Designing an antibody Fv against YALI0C09592p

The site considered here on YALI0C09592p, a protein of Yarrowia lipolytica, posed a problem of mixed chemistry. Its helices and loops placed aspartates, which are costly to strip of water, beside prolines, phenylalanines and cysteines, which favor burial. A binder had to accommodate both kinds of surface.

Target sequence: MKFSLITTTLVLLTVGSALPAPADNAPYACHKTCGEMILDSRKCASGNSWNRDCLCDPGTPFFDALDPCLQCGAALWNDYGSYLEPPLAFCGFPTKPY

Starting Fv: VH: EVKLLESGPGLVQPSQTLSLTCTVSGFSLTDAYVSWVRQPPGKGLEWIAAISTTGTEYYNSALKSRLSINRDTSKSQVFLKMNSLQTEDTAIYFCTRYRGGDRTNYWGPGTMVTVSS VL: DIQMTQSPPSLSASLGDKVTITCQASQDISFQLAWYQQKPGKAPRQLIRYADTLQLGTPSRFSGSGSGRDFSFSISNVASEDIASYYCLQYLRLMTFGAGTKLEIK

Structure prediction before any mutation:
């Protein structure tokens, strides 16, 4: 098992699970941030679209998750992209991770 | 019921650091995006910085090297610091709330900052 | 960074006129544009959000249109209480005000 911070490592101990690591647990934190962003978009559903006041404005949960999610989401996009790209496009936001 | 109120030093000298406080009431800082906007006398509005509901900081690129924004959510206060003041930084400084679903916008009355040697 | 070019810098109008102010963004900002009114000595007031959506208490003689890069704001039937400066704001990425338009009544 591994418990690594600087070496990150390490060893060939190749099972995923217990860690940390640096101050953030990047895969988990990114899953959480982007996953919450999906849920936040669903709270703003309105008919076949979204309520702009709920989704696109500064200070909404969706808007505030944009940079935190897209900065790390490239590794997740196969799983998360189909849920996020439509509401991102609706607001005129970037639809792909940075 | 939503209110914002700026406070600051009034008069400062060039090269000093500006410290401004925006005290809010009627909402939690974790529910709103708060911005600082300034306006030099007789001139237009300039957005300078913001802090998100989660504490992410945003800065006007031209001013970023001199700015820091932070908050104390328990005191309902947002703080702006600007280093290396010049006379061109003389302006009224406003804080304002931007939040989805607002039916009206909320601004403080502004605080005048004069940078003069 | 997104630049906003606002025109004209000033307007002089008679009561009852229609006036139009424009803003152009340096890149596509979709509908993420607001219009503000600022009367002398006061904080700005948002009149329009999403390029064309009037905020609560905005008189219907105010209107906005446009998307992408080119946006317009109009006041029909200009009244004396419309003496103010007007600013566009993009809020897609960071925030950028236009330089403003001062409206005067002649």
């Amino acid at each position: 098992m591994k418990f690594s911070l600087i070496t990150t490592t390490l060893v060939l101990l190749t099972v995923g699970s217990a860690l940390p690591a640096p101050a953030d647990n990047a895969p988990y934190a990114c899953h959480k941030t982007c996953g919450e962003m999906i849920l936040d978009s669903r709270k703003c559903a309105s008919g076949n679209s979204w309520n702009r006041d709920c989704l696109c404005d500064p200070g909404t949960p969706f808007f505030d998750a944009l940079d935190p999610c897209l900065q790390c989401g490239a590794a997740l996009w196969n799983d998360y992209g189909s849920y996020l790209e439509p509401p991102l496009a609706f607001c005129g936001f970037p639809t792909k991770p940075y | 019921e939503v209110k914002l109120l700026e406070s600051g030093p009034g008069l400062v000298q060039p090269s000093q650091t500006l410290s401004l406080t925006c005290t809010v009431s009627g909402f939690s800082l974790t529910d709103a995006y708060v911005s600082w906007v300034r306006q030099p006398p007789g001139k237009g509005l300039e957005w300078i910085a913001a802090i998100s509901t989660t504490g992410t900081e945003y800065y006007n690129s031209a001013l970023k090297s001199r700015l820091s924004i932070n908050r104390d959510t328990s005191k309902s206060q947002v703080f702006l610091k600007m280093n290396s003041l010049q006379t061109e930084d003389t302006a009224i400084y406003f804080c304002t709330r931007y939040r989805g679903g607002d039916r009206t916008n909320y601004w403080g009355p502004g605080t005048m900052v004069t940078v003069s040697s | 960074d997104i630049q906003m070019t606002q025109s004209p810098p000033s307007l002089s109008a008679s009561l009852g006129d229609k006036v139009t102010i424009t803003c152009q963004a340096s890149q596509d900002i979709s509908f993420q544009l607001a219009w503000y009114q600022q009367k002398p000595g006061k904080a700005p007031r948002q009149l329009i959000r999403y390029a064309d959506t009037l905020q609560l208490g905005t008189p219907s003689r105010f209107s906005g249109s446009g998307s992408g890069r080119d946006f317009s704001f109009s006041i029909s039937n200009v009244a004396s209480e419309d003496i103010a400066s007007y600013y566009c704001l993009q809020y897609l990425r960071l925030m950028t005000f236009g330089a403003g338009t001062k409206l005067e009544i002649k």

All structures and outcomes were computed rather than measured, with each change in binding reflecting how a structure prediction model rated the variant's interface. The prefixes H: and L: mark the binder's heavy and light chains, and unprefixed residues belong to the target. Numbering is sequential along each chain. Each round tested a replacement in the working design, the highest-ranked sequence up to that point.

1. L:Q32F, in CDR-L1, ranked lower than the starting design and was discarded. The glutamine had formed a hydrogen bond to the backbone of Cys91. Phenylalanine has no side-chain donor to take over that role, a plausible cause of the decline, although it could not be placed reliably.

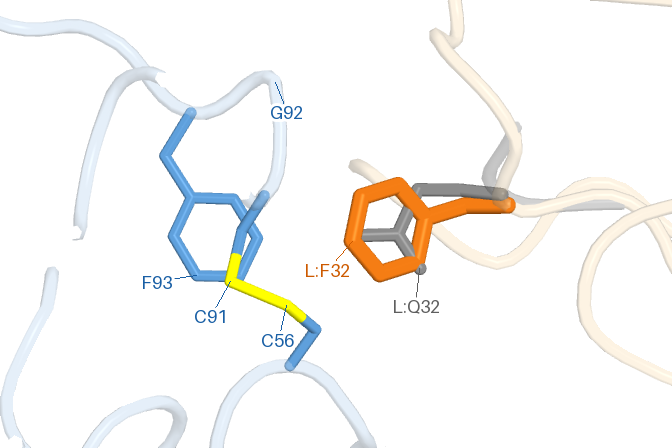
L:Q32F is laid onto the earlier pose near Cys91 and Phe93, with the old side chain gray, the new one orange and target residues blue. Only one of the repeated predictions is pictured each time, with dashes for its possible hydrogen bonds; the text counts only contacts that most of the models share.

2. With H:G100N, in CDR-H3, predicted binding was much weaker, and glycine was retained. It had only grazed Asp53, Asp57, Pro58 and Thr60, and the asparagine's position was uncertain. The loop may have needed glycine's small size or backbone freedom to lie so near the target.

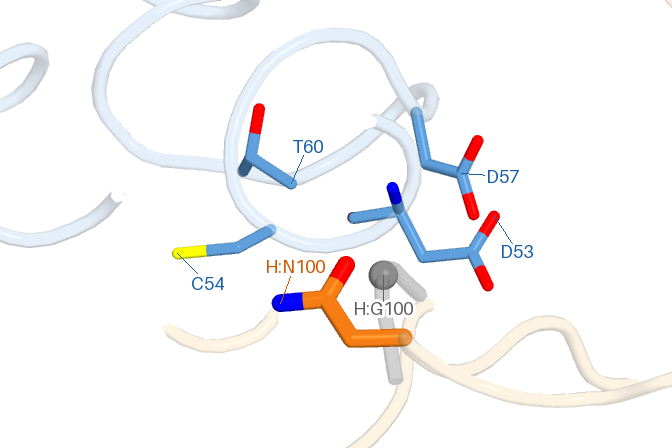
H:G100N is shown with Asp53, Asp57 and Thr60.

3. The predicted effect of H:Y33A, in CDR-H1, was negative, so tyrosine stayed. Its ring had rested against Pro58, a common pairing of an aromatic face with proline. No dependable geometry emerged for alanine, but a methyl group probably could not cover the same surface.

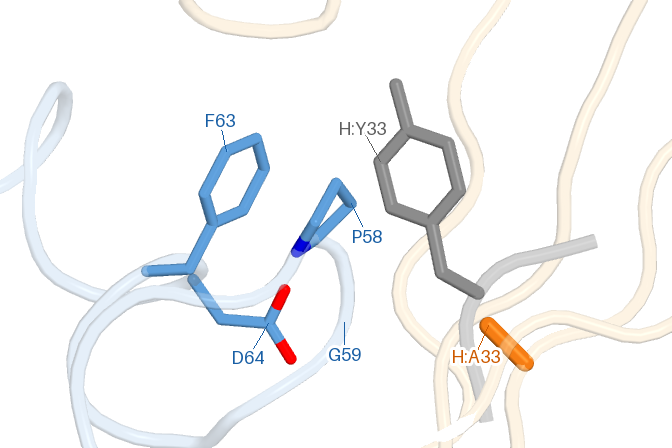
H:Y33A is shown beside Pro58, Phe63 and Asp64.

4. H:E57K, in CDR-H2, scored above the working design and was carried forward. Neither residue touched the target consistently, so direct contacts did not explain the gain. Exchanging a negative charge for a positive one may have suited the acidic site at longer range.

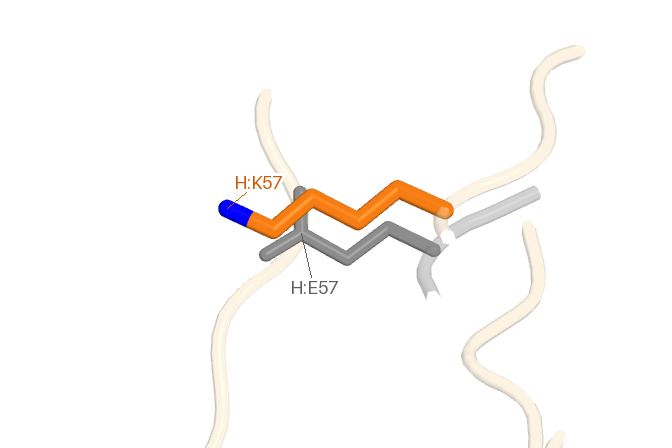
H:E57K appears with no target residue close enough to draw.

5. H:V34I, in CDR-H1, ranked higher and joined H:E57K in the working design. Neither valine nor isoleucine had a persistent target contact, and L:Tyr50 lost its hydrogen bond to the Asp53 backbone. The contacts thus left the gain unexplained, though the larger side chain may have adjusted packing within the antibody beside H:Tyr33.

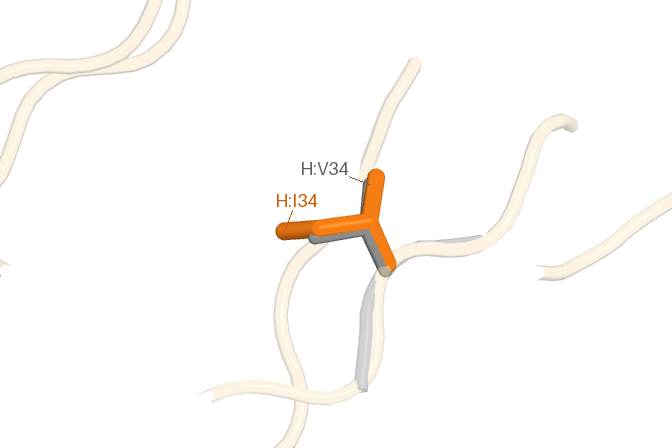
H:V34I is shown without any nearby target residue.

6. Predicted binding became much weaker with H:S52K, in CDR-H2, which was rejected. Lysine lay against Asp64 as serine had, but formed no salt bridge. Elsewhere, packing was lost between L:Phe31 and Cys56 and between L:Tyr50 and Asp57, suggesting that the long side chain disturbed the seating of the Fv.

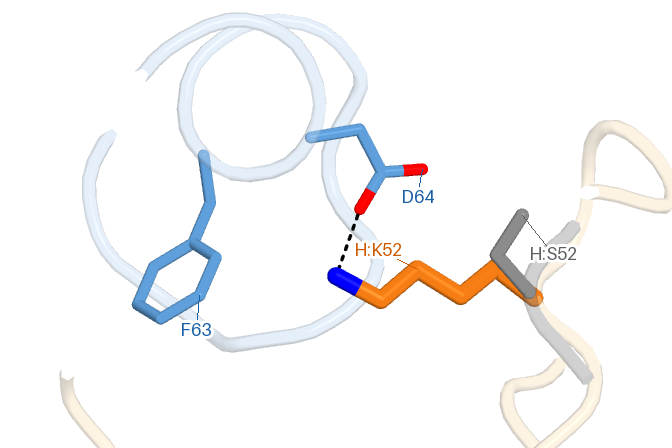
H:S52K is shown near Phe63 and Asp64, with the old binder laid onto the new pose.

7. L:R93Y, in CDR-L3, scored far below the working design and was dropped. Arginine had made a salt bridge with Asp67 while packing against and hydrogen bonding to the target's Tyr98. The new tyrosine was not positioned with confidence, and its lack of charge probably contributed to the loss.

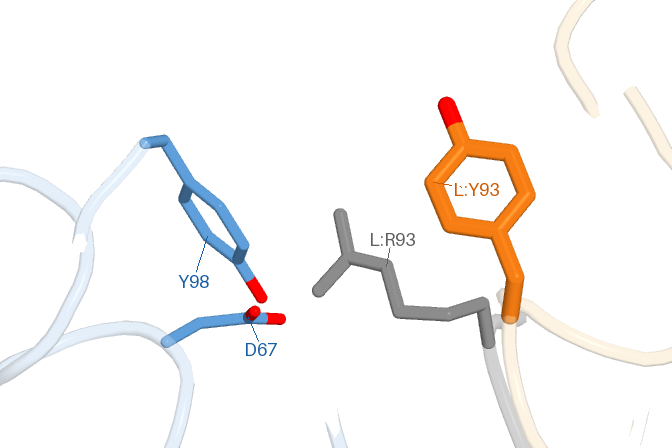
L:R93Y is laid onto the earlier pose beside the target's Asp67 and Tyr98.

8. H:G101R, in CDR-H3, had a strongly negative predicted effect and was not kept. Glycine had brushed Asp53 and Asp57, whereas arginine merely skimmed Asp53 without an ion pair. H:Tyr98 gained packing against Asp57, but H:Ser52 lost its own against Asp64. The added bulk apparently shifted the interface without putting the charge to use.

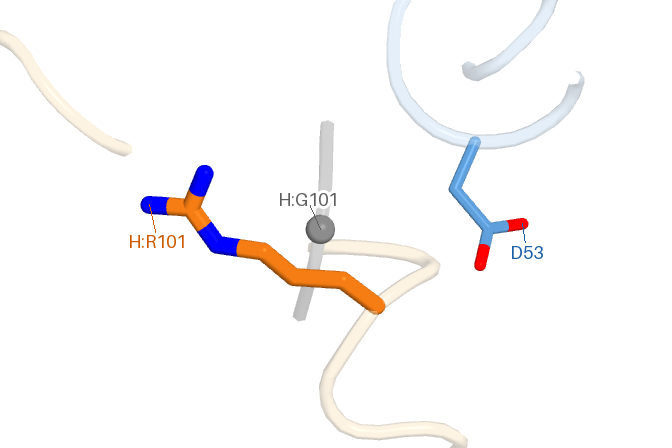
H:G101R is shown next to Asp53.

9. H:Y33K ranked much lower, leaving the working design unchanged. The replacement removed the CDR-H1 ring that covered Pro58, and lysine found no well-defined placement. Together with the alanine result, this suggested that the aromatic surface mattered and that a flexible cation could not stand in for it.

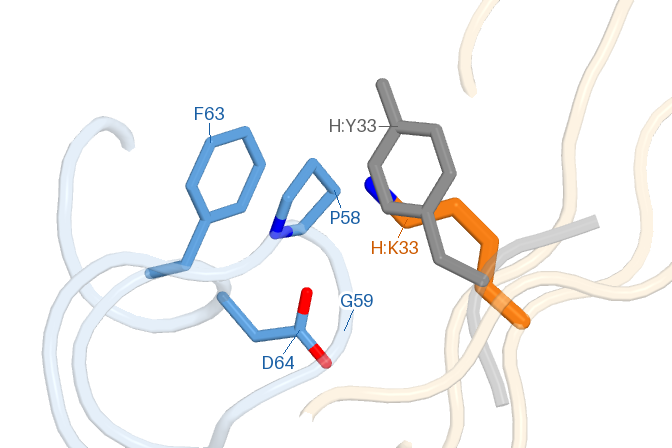
H:Y33K is shown among Pro58, Gly59, Phe63 and Asp64.

10. With L:Q32R, predicted binding was stronger, and the replacement entered the working design. Arginine kept glutamine's hydrogen bond to the Cys91 backbone, also bonded to that of Cys56, and packed against Phe63, Gly92 and Phe93. Its long chain and guanidinium donors seemed well matched to backbone carbonyls set among nonpolar groups. Elsewhere, H:Tyr33 reached Phe63, L:Phe31 met Gly92, and the H:Gly101 backbone bonded to Asp57. Against these gains, H:Tyr58 lost its hydrogen bond to Asp67, and L:Phe31 no longer packed against Arg52 or Cys56.

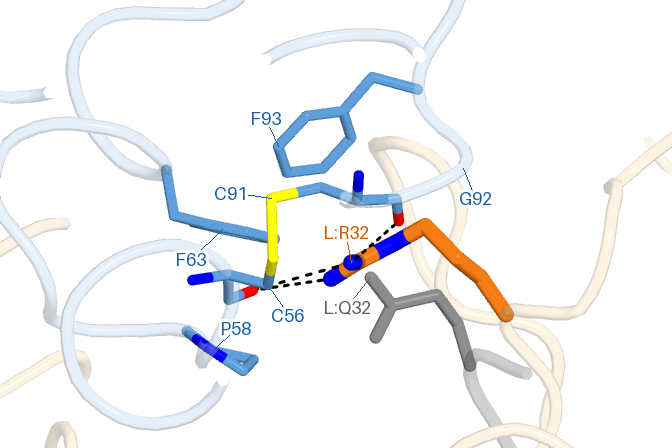
L:Q32R is shown with Cys56, Phe63, Cys91, Gly92 and Phe93.

11. H:R99Y, in CDR-H3, scored below the working design and was set aside. Both residues made only glancing contact with Asp57 and Pro58. L:Thr53 gained packing with Arg52, while H:Tyr58 lost it with Asp67 and L:Leu92 with Pro94. Those shifts, or the removal of positive charge, may have been responsible.

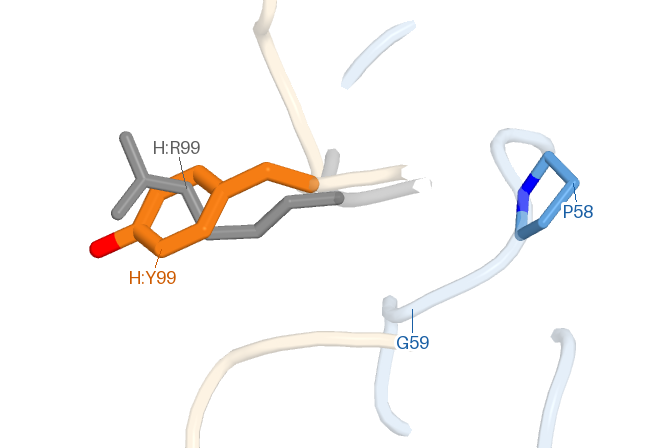
H:R99Y is shown near Pro58 and Gly59.

12. For H:Y33E the predicted effect was negative, and tyrosine again remained. Packing against Pro58 and Phe63 gave way to a carboxylate close to the like charge of Asp64. Repulsion may have contributed, but because alanine and lysine had also ranked lower, loss of the ring was the likelier common cause.

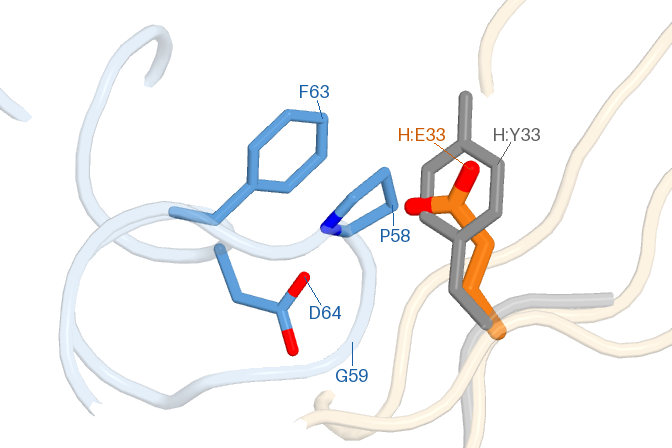
H:Y33E is shown alongside Pro58, Phe63 and Asp64.

13. L:R93K made predicted binding much weaker and was discarded. Despite conserving the charge, lysine scarcely reached Asp67 and lost arginine's contacts with the target's Tyr98. The heavy chain also rearranged, with H:Ser52 gaining a hydrogen bond to Asp64 as the H:Thr53 backbone lost its own, and H:Tyr33 trading Phe63 for Gly59. Taken with the tyrosine result, this pointed to a need for arginine's reach and flat, charged head.

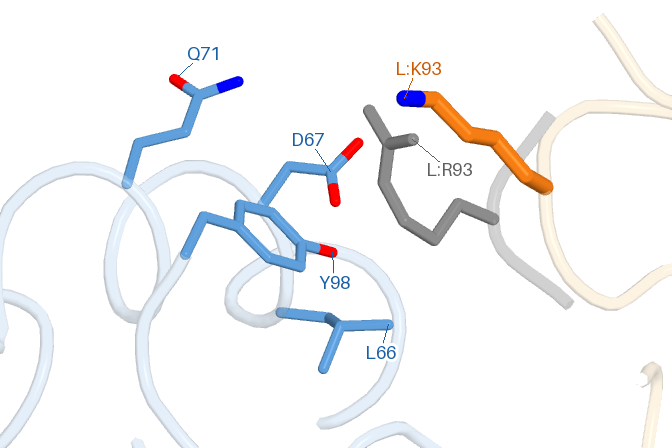
L:R93K is shown with the target's Asp67, Gln71 and Tyr98.

14. L:R32K ranked lower than the working design and was not adopted. Lysine kept the hydrogen bond to the Cys56 backbone and the packing against Phe93, but relinquished Cys91, Phe63 and Gly92. Nearby, the H:Gly101 backbone switched from Asp57 to Asp53. A compact ammonium group apparently could not span the cysteine backbones as guanidinium had.

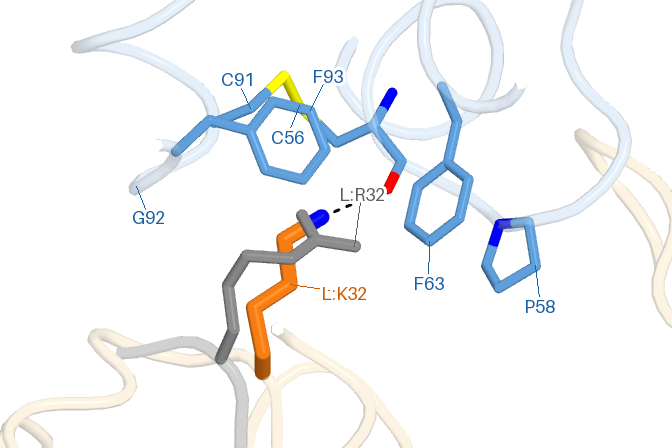
L:R32K is shown beside Cys56, Cys91 and Phe93.

15. Predicted binding was weaker with L:R32L, so arginine stayed. Leucine retained only the packing against Phe93, and contacts of H:Tyr33 with Phe63 and H:Gly101 with Asp57 were among those lost elsewhere. As with phenylalanine, nonpolar bulk seemed insufficient where the target offered backbone acceptors.

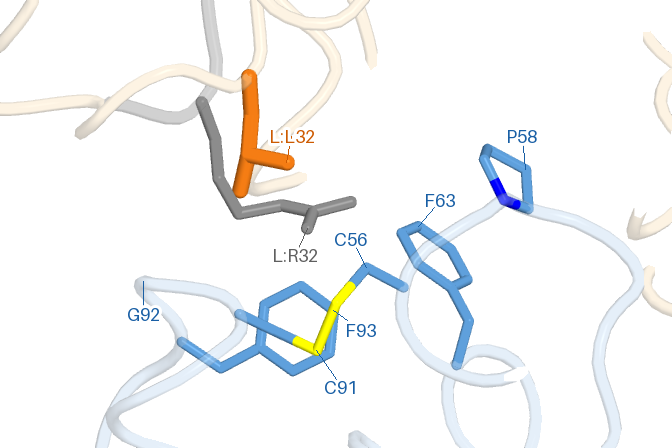
L:R32L is shown near Cys56, Phe63, Cys91 and Phe93.

16. L:R49N, in the framework, scored far below the working design and was rejected. Arginine had formed salt bridges with Asp53 and Asp57. Asparagine could not be located with any certainty, but a short, neutral side chain was unlikely to compensate for these clustered negative charges.

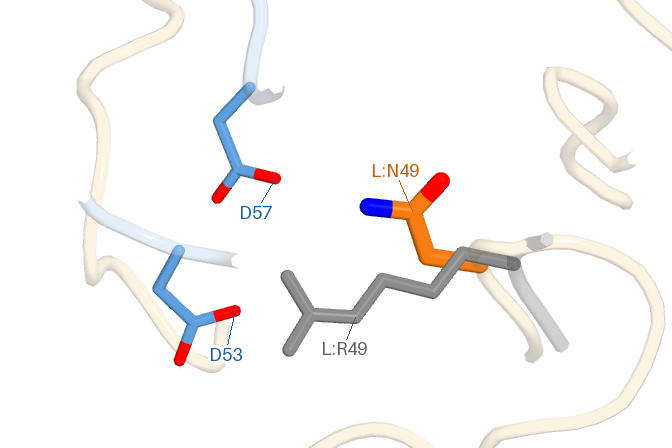
L:R49N is shown with Asp53 and Asp57.

The best design overall was the one reached in round 10, combining H:E57K, H:V34I and L:Q32R. It ranked far higher than the start, and its interface was predicted with confidence.

Final Fv: VH: EVKLLESGPGLVQPSQTLSLTCTVSGFSLTDAYISWVRQPPGKGLEWIAAISTTGTKYYNSALKSRLSINRDTSKSQVFLKMNSLQTEDTAIYFCTRYRGGDRTNYWGPGTMVTVSS VL: DIQMTQSPPSLSASLGDKVTITCQASQDISFRLAWYQQKPGKAPRQLIRYADTLQLGTPSRFSGSGSGRDFSFSISNVASEDIASYYCLQYLRLMTFGAGTKLEIK

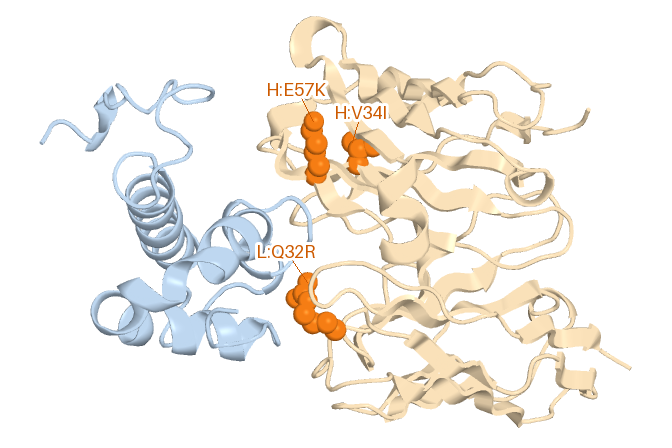
The final complex is shown with the target pale blue, the binder pale orange and the side chains that differ from the start as orange spheres.

For this target, the predictions favored a set of precisely placed light-chain arginines: L:Arg49 against Asp53 and Asp57, L:Arg93 against Asp67 and the target's Tyr98, and L:Arg32 between the Cys56 and Cys91 backbones. They also favored an aromatic ring, that of H:Tyr33, over Pro58 and Phe63. H:Tyr98 and L:Tyr91 helped cover Pro58, while H:Thr53 and L:Tyr50 hydrogen bonded to Asp64 and Asp57 respectively, although these positions were never varied. Where direct contact was slight or absent, H:Lys57, H:Ile34 and H:Arg99 were preferred to the alternatives tried. The predictions weighed against exchanging the interface arginines, even for lysine where that was tested, against removing the H:Tyr33 ring, and against enlarging H:Ser52, H:Gly100 or H:Gly101. Despite the site's acidity, positive charge within the interface appeared useful only where the side chain had the room and reach to meet a partner.